# Nanobody mutations at the surface of a Flavobacterium zinc ribbon protein

A methionine just beyond a pair of cysteines marks the nanobody's site on the target, a putative zinc ribbon domain-containing protein from Flavobacterium. Its loop adjoins a helical surface rich in nonpolar side chains. All structures and binding effects described here are computed predictions, with no experimental measurement behind them.

Target sequence: MENKILCQSCGMPLDTEAVKGTEKNGLKNNEYCKYCYENGAFKDSNMNLDEMRNNVKNQMKKLELHENAIQKAVNILPMLKRWKS

Starting nanobody: QVQLVESGGGMVQPGGSLRLSCAASGFVWILYRDSWVRRAPGKGPEWVSYISDDGSSTDYADSVKGRFTISRDNAKNTLYLQMNSLKPEDTALYYCARTVIGYAGITKTIWGQGTQVTVSS

Folding the sequences together gives this model.
């Protein structure tokens, strides 16, 4: 079974080059999406895990997704590289 | 809340042209792709075209290739369908749709309410 590659900050799938974030030299980053990581740095470098949880929840609520889908997406966040202690 | 609103429909003679617009509001930073789908009288939905969120990938149904062009203006968050060489069989209610691919791979498709295109003599 193929494992999906997720953004290690927010859990967004990295299934195309267009979704990947960029290094300072413009090359695509294989660990973070363009919404989290640009020009070699996190766009919200001061964000903590609770803030990312709230951001994911709020964005998913705007799409009127069910609470169990929202909770699934929020629950993977502590396991991602950016947020592991 | 994300909403899609189509415009630009109308009545046109065979061989004519129309340009449909689809304005998106409430946009969020989530990966998506956009499509045009049409529903002719008494028929089910028929896919017409799609475009990726950065505009780099497009495709068309065989019935419209060479006549229709999908495009987008990301500064205006607006999707377009240029329809040339229109035929009576293109008569339909035209919808834009946005498929959002989001966190943990969860997807949702959002539909507009449609704009009518009528091609007749």
């Amino acid at each position: 079974m193929e494992n999906k590659i997720l953004c290690q900050s927010c859990g967004m799938p990295l299934d195309t080059e267009a979704v990947k974030g960029t290094e300072k030299n413009g090359l695509k980053n294989n660990e973070y999406c363009k919404y989290c990581y640009e020009n070699g740095a996190f766009k919200d470098s001061n964000m903590n895990l609770d803030e990312m949880r709230n951001n994911v929840k709020n964005q998913m609520k705007k799409l009127e997704l069910h609470e169990n889908a929202i909770q699934k997406a929020v629950n993977i966040l502590p396991m991602l590289k950016r947020w592991k202690s | 809340q994300v909403q899609l609103v189509e415009s630009g429909g109308g009545m046109v003679q065979p061989g004519g042209s129309l340009r449909l617009s689809c304005a998106a509001s409430g946009f969020v930073w989530i990966l998506y792709r956009d499509s045009w789908v049409r529903r002719a009288p008494g028929k089910g939905p028929e896919w017409v075209s799609y475009i990726s969120d950065d505009g780099s990938s497009t495709d068309y149904a065989d019935s419209v290739k060479g006549r229709f062009t999908i495009s987008r203006d990301n500064a205006k968050n607006t999707l377009y369908l240029q329809m040339n060489s229109l035929k009576p069989e293109d008569t339909a209610l035209y919808y834009c749709a946005r498929t959002v691919i989001g966190y943990a791979g969860i997807t949702k498709t959002i539909w507009g309410q449609g704009t009518q295109v009528t091609v007749s003599s």

Numbering is sequential along each chain, not by an antibody scheme. In the starting model, nanobody Y103 in CDR3 lies against that methionine, target M12, and against C10, V56, Q59 and M60. Nanobody A104 forms a backbone hydrogen bond with target G11, while I106 and K108 cover the region around target L63 and L65. From CDR1, W29 meets target Q59 and I30 meets target M12. Each mutant is made from, and compared with, the baseline: the best design so far.

## CDR1 and the tip of CDR3

The CDR1 mutant I30→G is predicted to bind far better. Glycine gives up most of the contact with target M12, but neighboring V28 now reaches target L63, and the W29 backbone hydrogen-bonds to target Q59. Nanobody K108 loses its bond to the target L63 backbone. Removing the side chain probably lets CDR1 settle more closely. This mutant becomes the baseline.

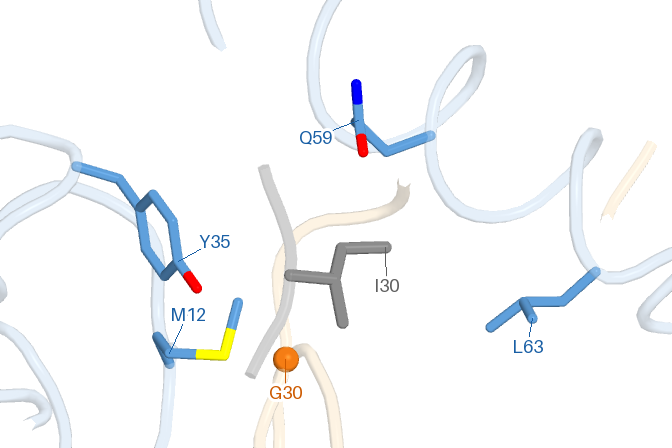
I30→G, with the old side chain in gray, the new residue in orange, and target M12, Y35, Q59 and L63 in blue. Each close-up shows one of several predicted models, with close polar atoms joined by dashes; the description keeps to bonds found in a majority of the models.

The pair V28→F in CDR1 and A104→I in CDR3 is computed to be neutral and is not kept. I104 retains the bond to target G11 and extends from A73 to K72 and I76 on the target's last helix. F28 leaves target K62 and L63, however, and the W29 backbone bond disappears. A gain in one loop may offset a loss in the other.

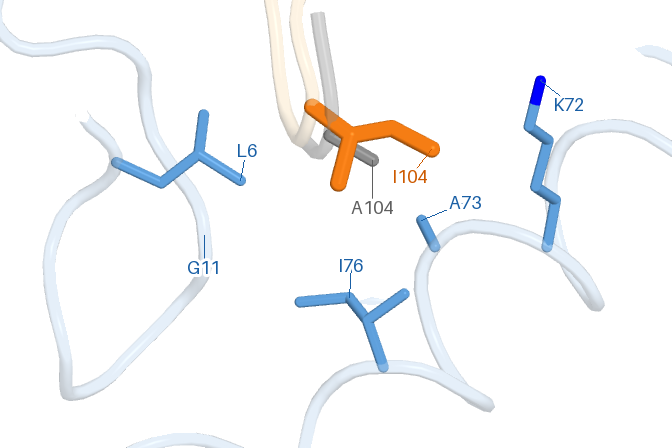
A104→I beside target G11, K72, A73 and I76.

G30→W is predicted to be harmful. The indole rests against target M12 and Y35, and K108 regains its hydrogen bond, but the V28 contacts and the W29 backbone bond are lost. As with isoleucine, bulk here seems to cost the neighboring residues more than it contributes. Glycine stays.

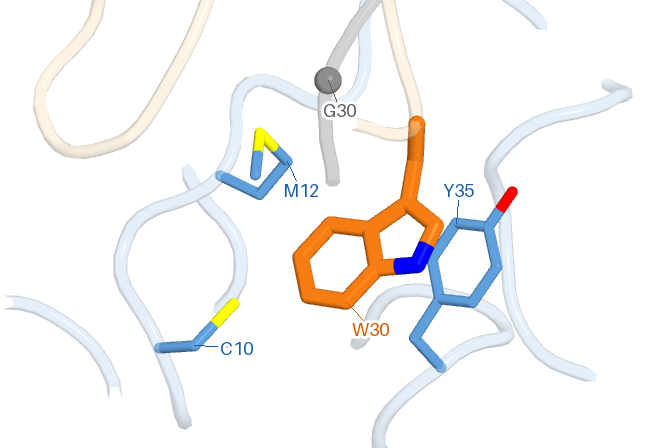
G30→W near target C10, M12 and Y35.

## CDR3 between the cysteine loop and the helices

The Y103→W mutant is predicted to bind worse. Tryptophan keeps tyrosine's partners, adds target G11 and A73, and hydrogen-bonds to the target C10 backbone. Meanwhile, nanobody A104 loses its hold on G11 and A73, and I106 leaves target M60. The larger ring appears to displace its own neighbors.

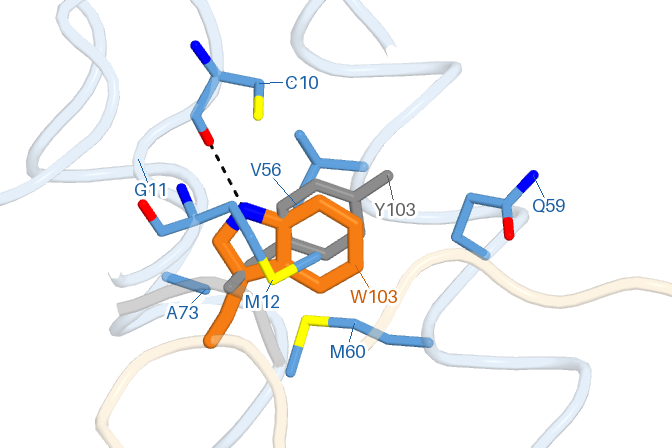
Y103→W among target C10, G11, M12, V56, M60 and A73.

Y103→T is predicted to be harmless, though no improvement. Threonine keeps target V56 and trades the ring's other partners for G11 and A73, while nanobody W29 gains target M52. These replacements may explain why an aromatic ring is dispensable here. The baseline retains tyrosine.

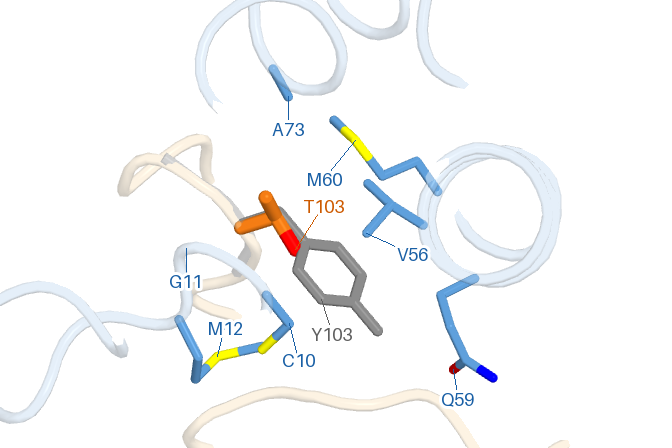
Y103→T with target G11, M12, V56, M60 and A73.

Together, A104→N and I106→G are computed to be strongly unfavorable. N104 still meets target A73 but loses the backbone bond to G11. Where I106 covers target M60, L65, A69 and K72, glycine only grazes L65. The nanobody shifts, and its Y103, K108 and I110 also lose contacts. Lost nonpolar coverage and lost backbone pairing are both plausible causes, and the two mutations cannot be separated.

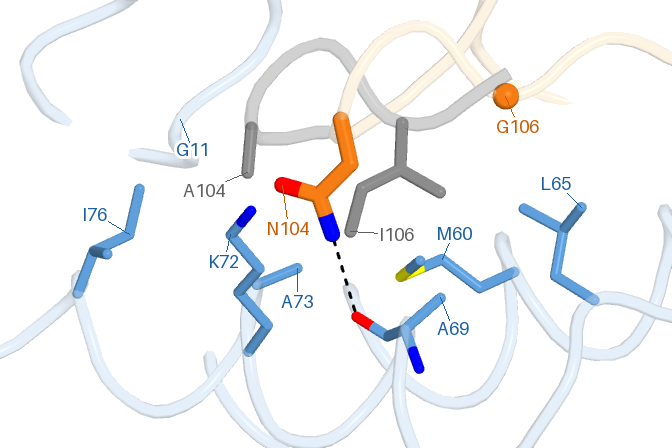
A104→N and I106→G facing target G11, M60, L65, A69 and A73.

Combining G105→A with I106→F leaves predicted binding about the same, and neither is retained. Alanine, like glycine, only skims target G11 and P13. F106 keeps target M60 and L65 and exchanges A69 and K72 for L63, while nanobody Y103 gains a hydrogen bond to target Q59. This nonpolar patch seems to accept more than one shape.

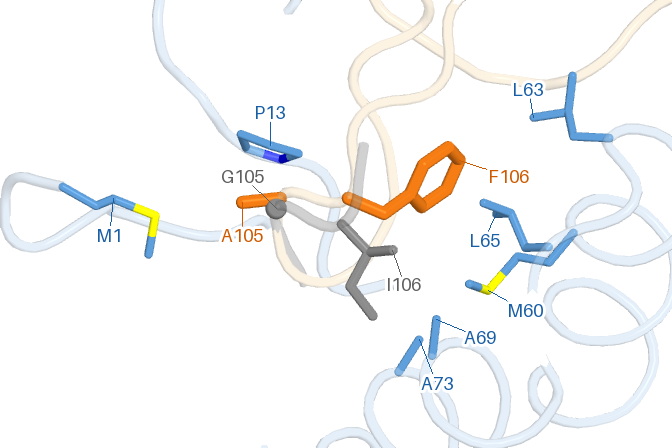
G105→A and I106→F near target P13, M60, L63 and L65.

I106→V is computed to be neutral, so isoleucine stays. The shorter side chain loses target A69 and K72 but still covers M60 and L65, which may be the more important part of the patch. In CDR1, the V28 contacts and W29 backbone bond give way to W29 contacts with target M12 and M60 and a different hydrogen bond to Q59.

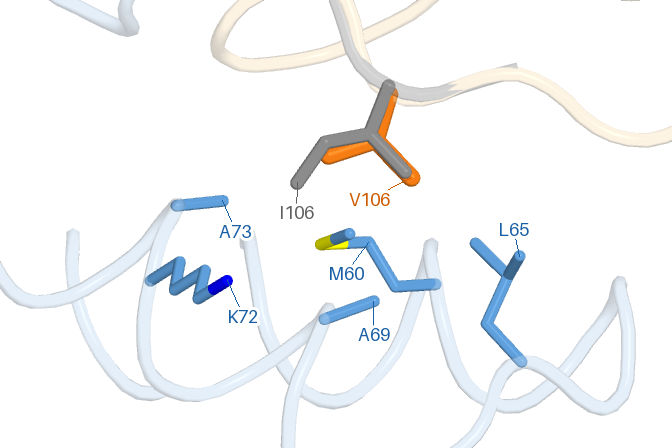
I106→V beside target M60, L65, A69 and K72.

The double mutant G102→F and I106→Y is predicted to bind worse. F102 reaches target M12, M60 and L63 from a position that previously made little contact. Y106 keeps target M60 and A69 but loses L65 and K72. Uncovering L65 or crowding two rings around M60 could account for the decline.

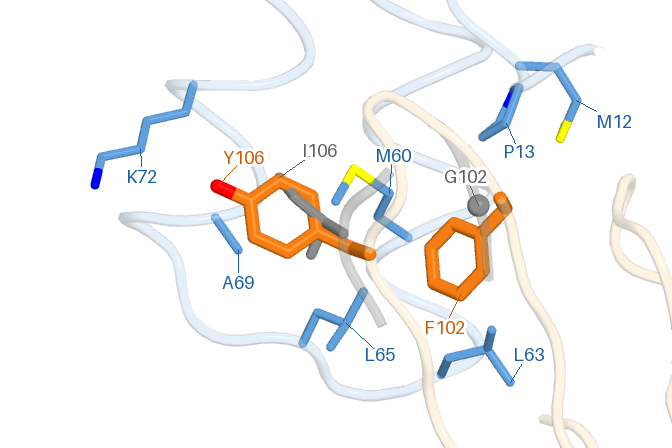
G102→F and I106→Y around target M12, M60, L63, L65 and A69.

On its own, G102→V is predicted to be harmless. Glycine lies loosely beside target G11, M12 and P13, whereas valine engages M60 and L63. Nanobody I110 loses L63 in turn, suggesting an even exchange. The baseline is unchanged.

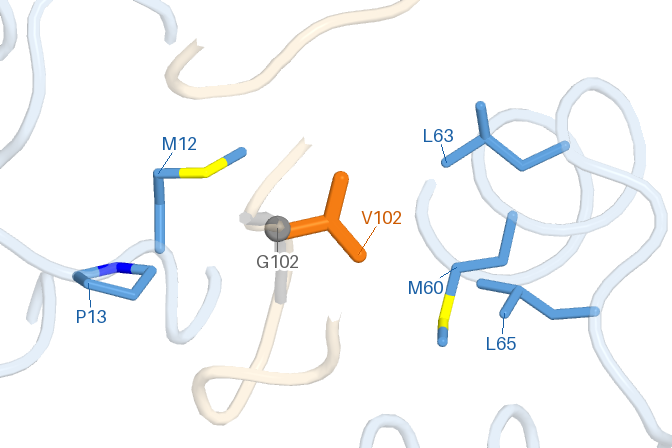
G102→V with target M12, P13, M60 and L63.

## The rim near target L63

F27→S in CDR1 with K108→Y in CDR3 is computed to be unfavorable. Serine drops the faint contacts of F27 with target Y35, Q59 and K62, while tyrosine covers target L63 and L65 as lysine does. Nanobody V28 loses target K62, and W29 trades target Q59, including the backbone bond, for M12. Disturbance of CDR1 is a likely cause, although neither mutation is tested alone.

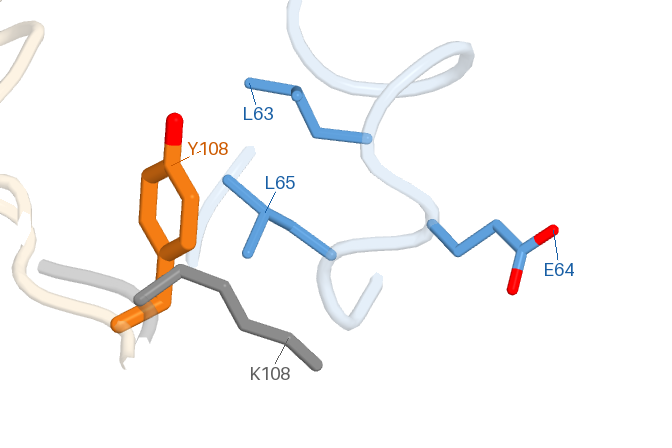
K108→Y beside target L63, E64 and L65.

## CDR3 around target M12

The Y103→E mutant is predicted to bind far worse. No reliable placement of the nanobody emerges, so glutamate's contacts are unknown. Tyrosine's surroundings include target M12, V56 and M60, and burying a carboxylate among these nonpolar groups would presumably be costly.

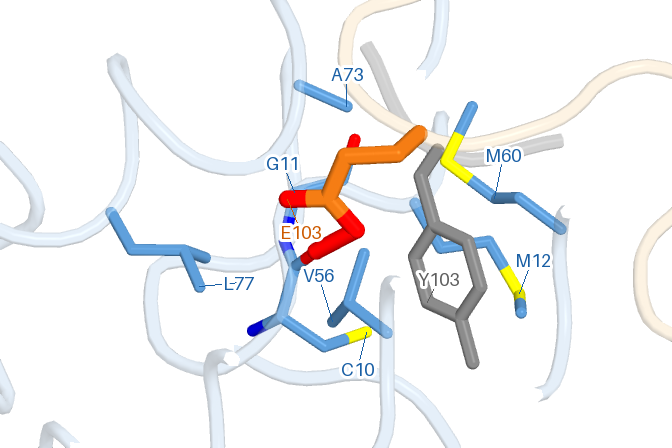
Y103→E with target C10, M12, V56 and M60.

I101→Y is predicted to be very harmful. Isoleucine makes only glancing contact with target M12 and P13, and the mutant complex is too uncertain to interpret. A large ring might disturb the shape of CDR3, but the contacts do not explain the result.

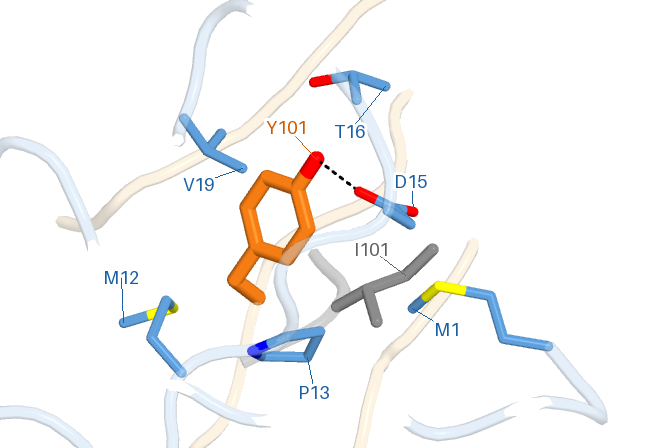
I101→Y near target M12, P13, D15 and T16.

G102→L makes little difference to predicted binding and is not kept. Leucine reaches target M12, M60 and L63, well beyond glycine's light contacts. As with valine, extra nonpolar contact from this position brings no evident reward.

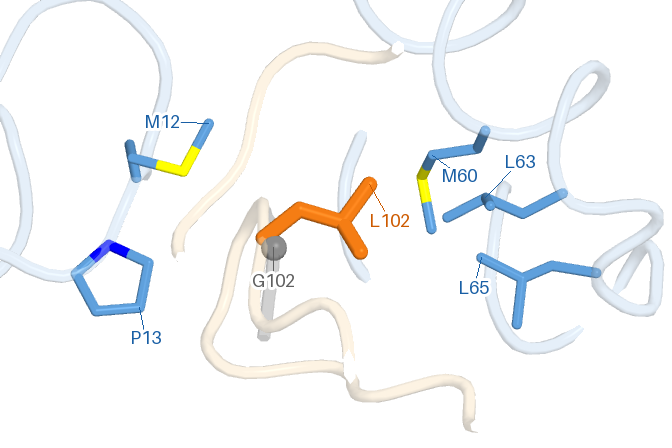
G102→L beside target M12, M60 and L63.

## CDR1 and the base of CDR3

The CDR1 pair V28→T and W29→F is computed to be unfavorable. Threonine, similar to valine in shape but more polar, leaves target K62 and L63. F29 keeps target Y35 and gains M12, but loses Q59 and the backbone bond to it. Nanobody I110 also leaves target L63. Together, the mutations appear to loosen CDR1 from the helix.

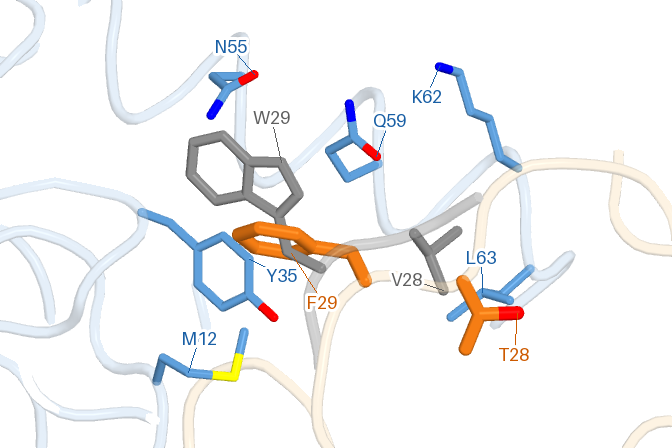
V28→T and W29→F facing target M12, Y35, Q59, K62 and L63.

L31→M, also in CDR1, is predicted to be harmless. Leucine only brushes target D15 and T16, whereas methionine lies against P13, D15 and V19. These peripheral contacts seem to add little, and leucine stays.

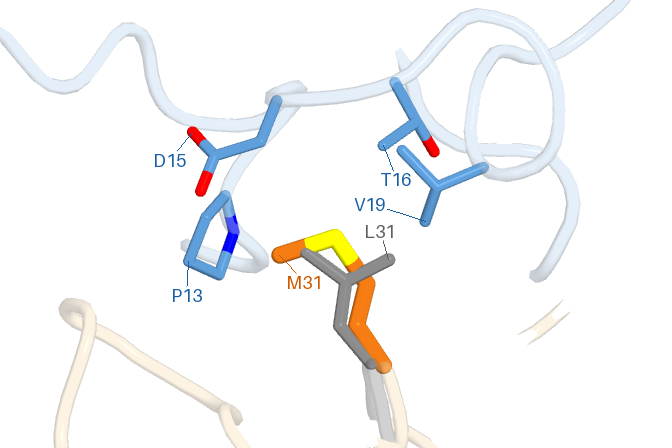
L31→M near target P13, D15, T16 and V19.

The CDR3 mutant V100→M is predicted to bind worse. Both side chains contact target L63, but with methionine, nanobody V28 loses target K62 and L63, and W29 exchanges target Y35 for M12, L63 and L65. The longer side chain may compete with CDR1 for space.

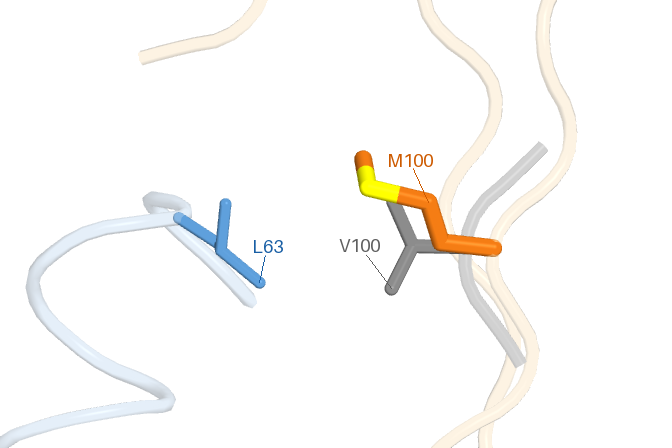
V100→M beside target L63.

## The CDR3 tip and the helical face

Pairing I101→T with A104→M is predicted to be helpful. T101, like isoleucine, sits at the fringe of target M12 and P13. M104 preserves the backbone bond to target G11 and extends from A73 to K72 and I76, while nanobody Y103 gains a hydrogen bond to target Q59. Broader coverage of the helix may contribute, but I104 reaches the same residues in a neutral double mutant, and neither mutation here is isolated. Both enter the baseline.

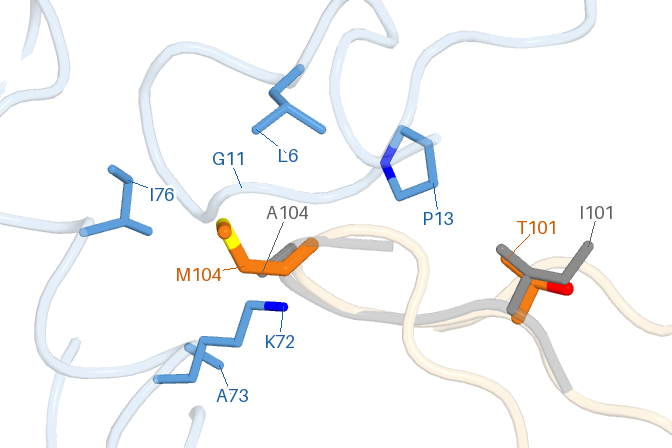
I101→T and A104→M with target G11, P13, K72, A73 and I76.

Y103→F is computed to be favorable and is carried forward. The ring keeps target C10, M12, V56, Q59 and M60, although the hydrogen bond to Q59 disappears, as does one between nanobody Q1 and target E64. In this largely nonpolar pocket, tyrosine's hydroxyl may cost more to remove from water than its bond returns.

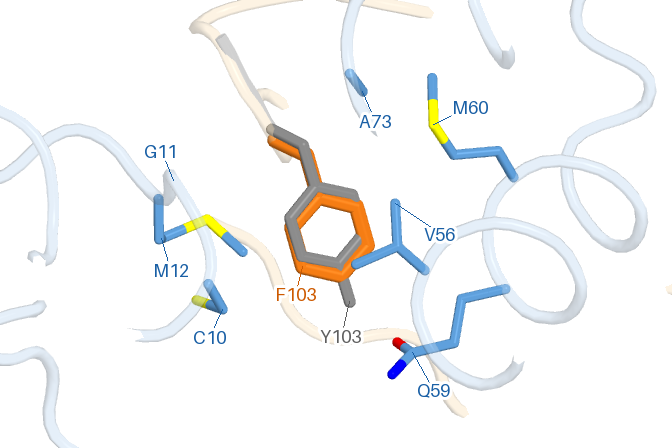
Y103→F among target C10, M12, V56, Q59 and M60.

## The interface as a whole

The best design carries I30→G, I101→T, Y103→F and A104→M. It is predicted to bind far better than the starting nanobody, and its interface is modelled with confidence.

Final nanobody: QVQLVESGGGMVQPGGSLRLSCAASGFVWGLYRDSWVRRAPGKGPEWVSYISDDGSSTDYADSVKGRFTISRDNAKNTLYLQMNSLKPEDTALYYCARTVTGFMGITKTIWGQGTQVTVSS

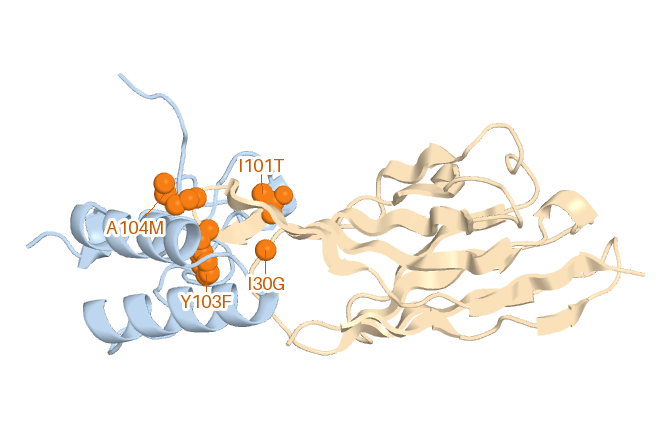
The final complex, with the target in pale blue, the nanobody in pale orange and the side chains that differ from the start as orange spheres.

The predictions favor a mostly nonpolar CDR3 between the target's cysteine loop and helices. Nanobody position 103 does best with phenylalanine against target M12, V56 and M60. Position 104 pairs its backbone with target G11, and methionine there, favored together with T101, reaches target A73 and I76. Position 106 suits a hydrophobic side chain that stays on target L65. In CDR1, the favored arrangement is glycine at 30, with V28 against target K62 and L63 and W29 against target Y35 and Q59.

The predictions argue against glutamate or tryptophan at nanobody position 103, bulk at 30, methionine at 100, tyrosine at 101, and asparagine at 104 combined with glycine at 106. Added contact at 31 or 102 earns little. This target appears to reward side chains that fit its nonpolar surface while preserving the nanobody's backbone hydrogen bonds to target G11 and Q59.